A minibinder against a Bacteroidales glycosyl transferase family 1 domain-containing protein

A histidine on one of the target's helices stood out at this site, because side chains from two helices of the starting binder converged on it. The target was a glycosyl transferase family 1 domain-containing protein from Bacteroidales, possibly a single domain of it, and the binder was a three-helix minibinder of 63 residues. Every structure and binding outcome described here was computed, not measured.

Target sequence: MKPDKYICYIGRPSYQKNPLFFVEVAKEVHFFHPEIKFVLLGVGYYSPELDRMKTKIAEYALEEVINLFPWLDHKKTLEYVDNSLFYLTVARYEGLPLAVIEAMSLGKAIVASDVAGNKDCVQDGYNGRLIPLEKGAFVKAICELVEDKVKRDLYGNNSRILFERKFLITNRIQELEAIYQSVKL

Starting binder: MTKEEVLALFKDLHRRLKEKLDEKGASPDDRPEEIFDLKSFAFIFLVAIGMEDFYSEVDAALD

This is the structural model for those sequences.
Amino acid sequence: MKPDKYICYIGRPSYQKNPLFFVEVAKEVHFFHPEIKFVLLGVGYYSPELDRMKTKIAEYALEEVINLFPWLDHKKTLEYVDNSLFYLTVARYEGLPLAVIEAMSLGKAIVASDVAGNKDCVQDGYNGRLIPLEKGAFVKAICELVEDKVKRDLYGNNSRILFERKFLITNRIQELEAIYQSVKL
Amino acid sequence: MTKEEVLALFKDLHRRLKEKLDEKGASPDDRPEEIFDLKSFAFIFLVAIGMEDFYSEVDAALD
């Protein structure tokens, strides 16, 4: 069952997706906003930081705050993103952040780490926030968006605008092929 | 692009991806994640060309 008010993040609990930092941020946001939940989707077989993540969640008594889900079918995953307050990523690096782009196409505000890939999708103060990987800065940005529905809605609308501007119909096939080949082994 | 062209494109990409994963002997997580990523590309592409209502059929074709 989906939480009533939650922030959504997609990614395997791995070094890249930075799950321990995610838990630290969620802990501090919970102190200020105990009603807000966090959803992480994409727990899979290769989830090397999962055990440490679960240990921290238990240590902080955040089991009812941080909801961990396996890879769901894609349509259900889109439903979780669409019903979220906004999308969050704390990844250490990204190539092409598909989940951010999907969230933008769904009209969601984005709070993202200020790293390559995310910089190509998020304009700070327009469709979301680009935040250095520092706990206090993320907590401040998240609380700001939790507290301001008008700003969430504005950033979300701007995400859809940026999505449409960045994905012109010309060369879509070439872009898809190039993106796909960058993911191939 | 027509619906038929879109389906043909993603079915071809799906076939090529599955062949690469089979050649590699991919782990249980690798196949679901790579298929998930292809579905993400398909959704993004369909939204960008104004065909998001066709996604359910494309998604089914990528199973």

That histidine, target H74, was surrounded by binder F36, K39, S40 and F43 from helix 2 and Y55 from helix 3. Helix 2 made most of the interface, with acidic residues near target R12 and Y45 and nonpolar residues against target I101, F163, L176 and Y180. Each trial made one replacement in the current lead, the best design up to that point, and was judged against it.

In trial 1, K20R was predicted to improve binding and was carried forward. The lysine in helix 1 had no steady contact, whereas arginine lay against the target's terminal L185 and hydrogen-bonded to its backbone. Its longer reach and additional donors probably allowed this. Binder D30 also gained a salt bridge to target R12.

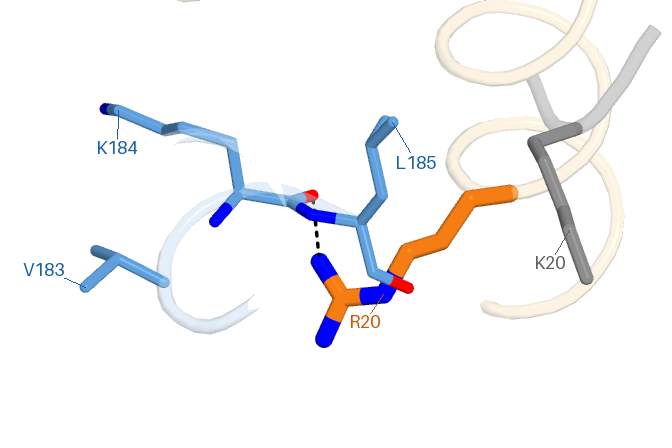
K20R near target V183, K184 and L185, with the old side chain gray, the new one orange and target residues blue. In every panel, a dashed line is a polar contact in that particular model; the discussion ignores those that don't recur across predictions.

Trial 2, F43V, was strongly disfavored by the calculation. The phenylalanine in helix 2 had rested on target H74, L78 and L106, and with valine the binder could not be placed reliably. A short, branched side chain was probably unable to span that patch.

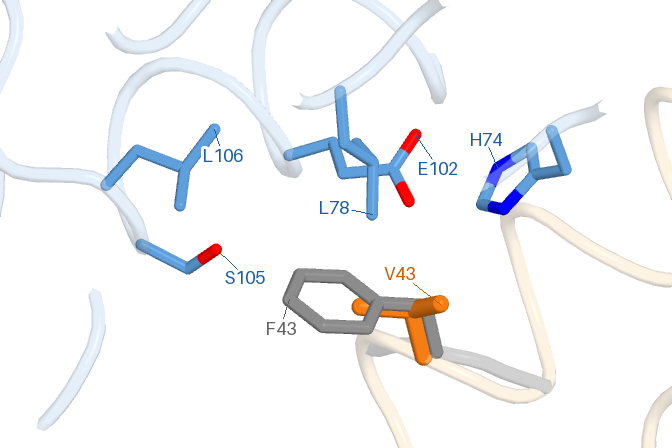
F43V with target H74, L78, E102 and L106.

F36Y, in trial 3, was predicted to impair binding. Both rings reached from helix 2 to target W71, H74 and T77, so the local contacts did not explain the result. The added hydroxyl may have been costly to bury.

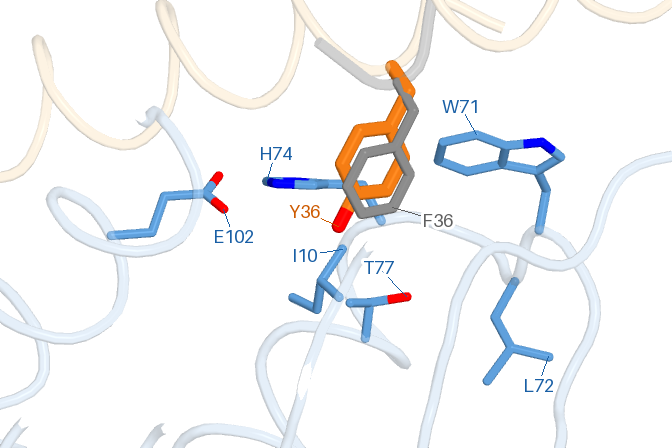
F36Y beside target W71, H74 and T77.

The calculation disfavored R20Q in trial 4. Glutamine only grazed target K184 and L185, and the hydrogen bond to the L185 backbone disappeared. Like the earlier comparison with lysine, this suggested that arginine's long, donor-rich side chain suited the end of the target chain.

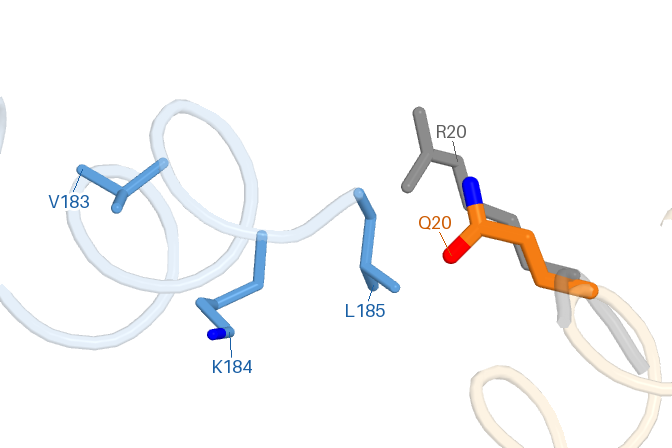
R20Q near target V183, K184 and L185.

In trial 5, F43G was predicted to destabilize the complex severely. Without the ring that had covered target H74, L78 and L106, there was again no dependable binding arrangement. Glycine can also weaken a helix, but the similar result with valine pointed to the missing ring as the shared cause.

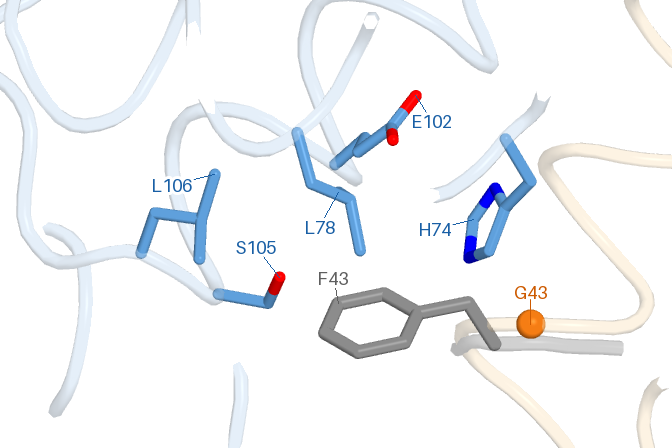
F43G with target H74, L78, E102 and L106.

Trial 6 introduced E34V, which was predicted to impair binding. The glutamate in helix 2 had formed a salt bridge with target K184, while valine made no lasting contact. Loss of that charge pair was the simplest explanation.

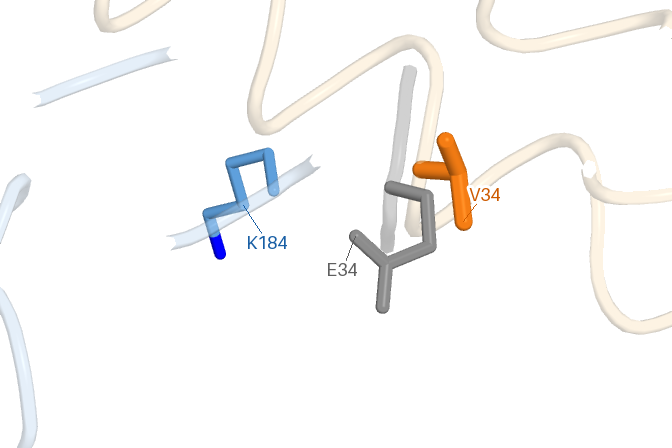
E34V beside target K184.

S40T, in trial 7, was predicted to stabilize the complex and joined K20R in the current lead. Threonine, midway along helix 2, kept serine's hydrogen bond to target H74 and its packing against L98 and E102, but lost the hydrogen bond to E102. The contacts did not explain the gain, though the extra methyl group may have filled the space more snugly.

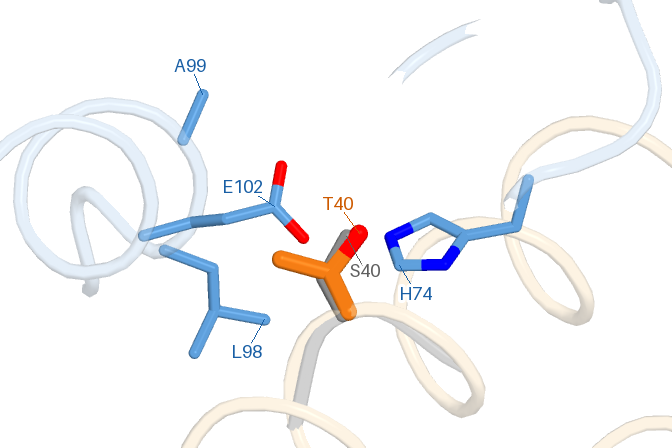
S40T among target H74, L98, A99 and E102.

In trial 8, D29E was disfavored by the calculation. Near the start of helix 2, aspartate had paired with target R12 and hydrogen-bonded to the backbone of Y45, Y46 and S47. Glutamate retained only a contact with Y45. The charge was unchanged, so the additional methylene probably pushed the carboxylate out of register with this target loop.

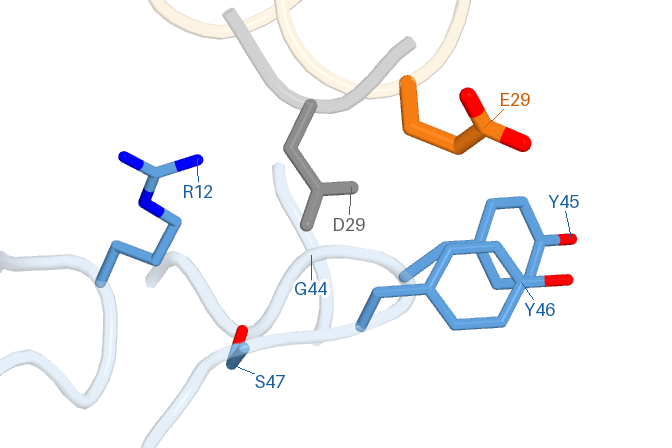
D29E with target R12 and the loop from G44 to S47.

Trial 9, F36L, was predicted to impair binding greatly. Leucine still touched target W71 and H74 but no longer reached T77. Hydrophobic character alone was apparently no substitute for the length and flat face of phenylalanine.

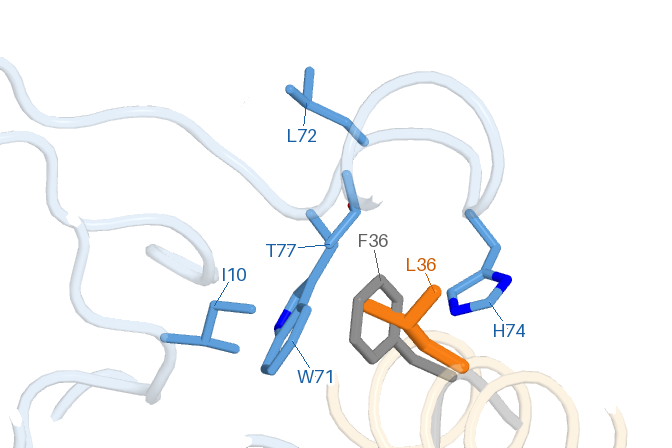
F36L beside target W71, H74 and T77.

The calculation strongly disfavored L17E in trial 10. The leucine in helix 1 had leaned on target L185, and glutamate found no stable partner. Binder L13, R16 and E34 also lost contacts, with target Q181, L185 and K184 respectively. A charge at this nonpolar position may have unsettled that whole edge of the interface.

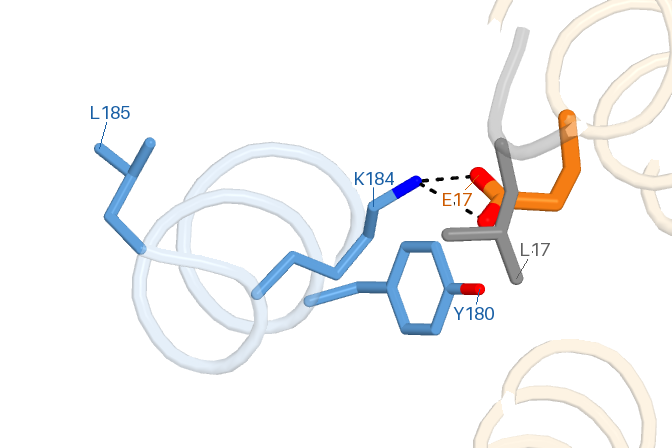
L17E near target Y180, K184 and L185.

In trial 11, S27F was predicted to destabilize the complex. Neither residue engaged the target consistently from the loop before helix 2, but nearby binder D29 lost its packing against target Y46, and D30 lost its salt bridge to target R12. The effect was plausibly indirect, since serine often caps the start of a helix and phenylalanine cannot do so.

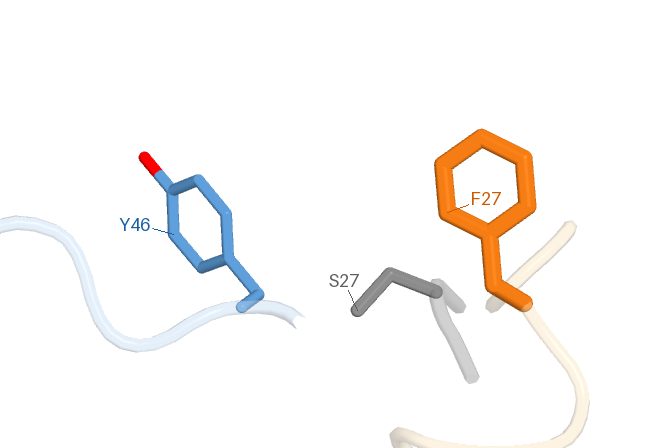
S27F near target Y46.

P32E, in trial 12, was favored by the calculation and was kept alongside K20R and S40T. Proline, early in helix 2, had only brushed target W71, whereas glutamate settled against it. Binder E34 also gained packing against target K184. The longer side chain probably covered more of the tryptophan, and removing proline may have eased the helix as well.

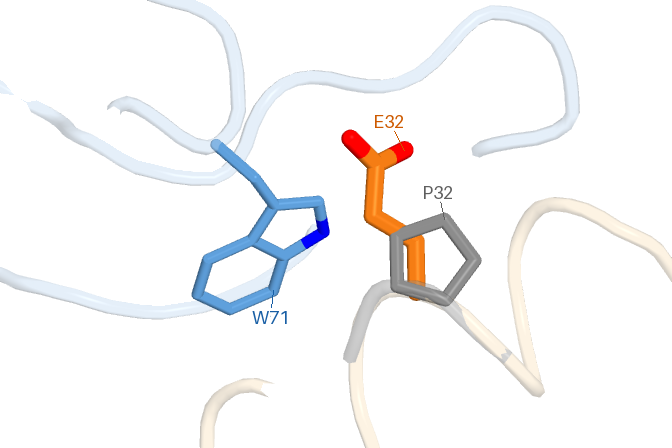
P32E beside target W71.

Trial 13 introduced F41Y, which was predicted to impair binding. From helix 2, tyrosine met the same target residues as phenylalanine: L98, L176, E177 and Y180. Binder L9 lost its contact with target E177, but the contacts offered no clear cause. A hydroxyl may have fitted poorly in these largely nonpolar surroundings.

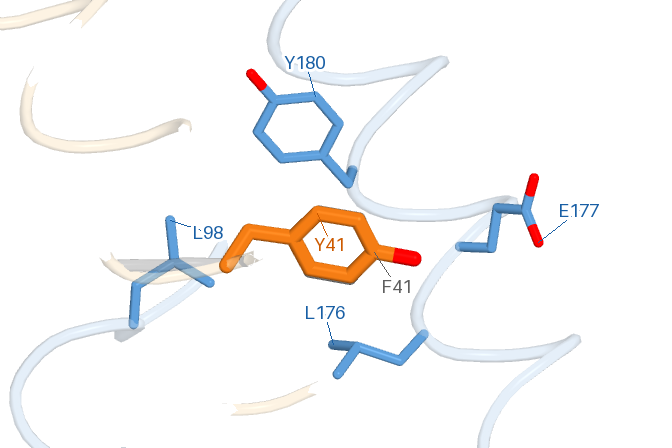
F41Y among target L98, L176, E177 and Y180.

In trial 14, D63S left predicted binding essentially unchanged and was not kept. Neither side chain made a persistent target contact from the binder's C terminus, which was consistent with a neutral result.

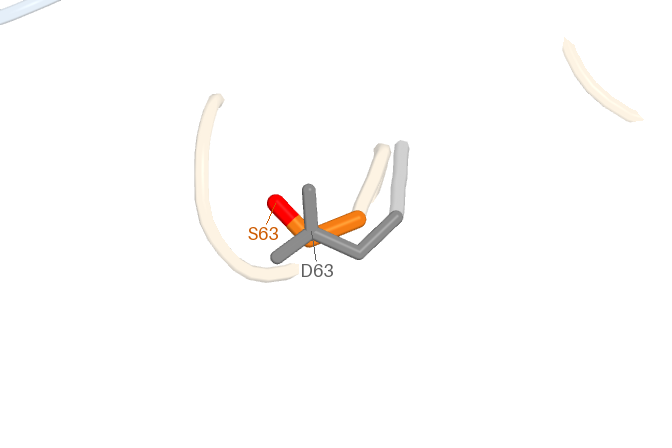
D63S, with no target residue close enough to be drawn.

A60D, in trial 15, was about neutral in the calculation, and the current lead stayed as it was. Alanine in helix 3 had no regular partner, while aspartate formed a salt bridge with target K75, as did neighboring binder D59. Such pairs may gain little at a surface, where water already solvates both charges well.

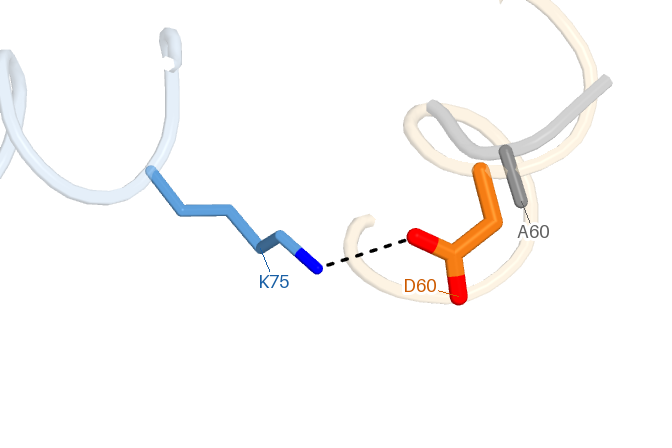
A60D beside target K75.

In trial 16, F36I was predicted to destabilize the complex greatly. Isoleucine kept only target W71, losing both H74 and T77. As with leucine, an aliphatic side chain seemed unable to bridge the surface that the ring had covered.

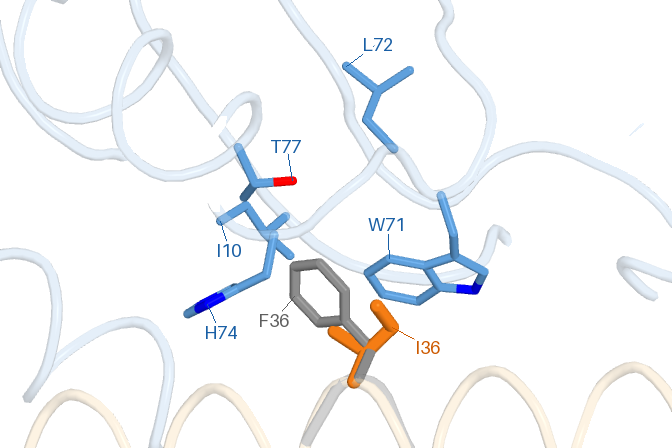
F36I beside target W71, H74 and T77.

L38F was disfavored by the calculation in trial 17. Both side chains lay against target Y180 from helix 2, but with phenylalanine, binder E34 and D37 lost packing against target K184, and D37 also drew away from target L98. The bulkier ring may have displaced its neighbors.

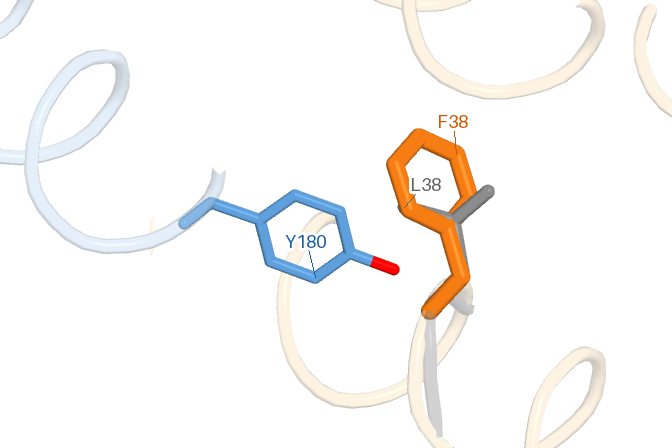
L38F beside target Y180.

The best design overall was the one from trial 12, carrying K20R, S40T and P32E. It was strongly favored over the start by the calculation, and its interface was predicted with confidence.

Final binder: MTKEEVLALFKDLHRRLKERLDEKGASPDDREEEIFDLKTFAFIFLVAIGMEDFYSEVDAALD

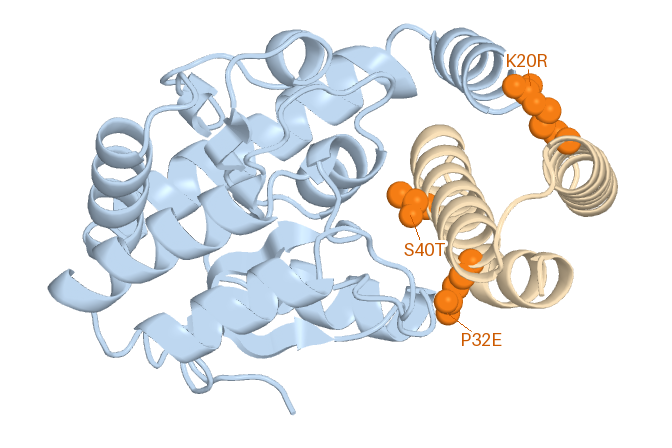
The whole final complex, with the target pale blue, the binder pale orange and the side chains that differ from the start as orange spheres.

For this target, the predictions favored a central binder helix with phenylalanines at 36 and 43 flanking target H74. Binder F36 also covered target W71 and T77, and F43 covered target L78 and L106. Smaller, nonaromatic replacements at either position carried large penalties, and tyrosine at 36 a lesser one. Between them, threonine was preferred to serine at 40. Facing target Y180, the predictions favored phenylalanine over tyrosine at binder 41 and leucine over phenylalanine at 38. Binder I44 and Y55 also sat in the interface but were never varied.

Around that core, the predictions favored a short acidic side chain at binder 29 for target R12 and the Y46 loop, serine at 27 just before the helix, glutamate at 32 against target W71, and glutamate at 34 opposite target K184. Near target L185 they favored leucine at binder 17 and arginine at 20, although the arginine's contact was not a steady feature of the final model. They argued against shrinking the central rings, adding hydroxyls at 36 or 41, lengthening D29 or placing an acid at 17, and they gave no clear reward for extra salt bridges to target K75.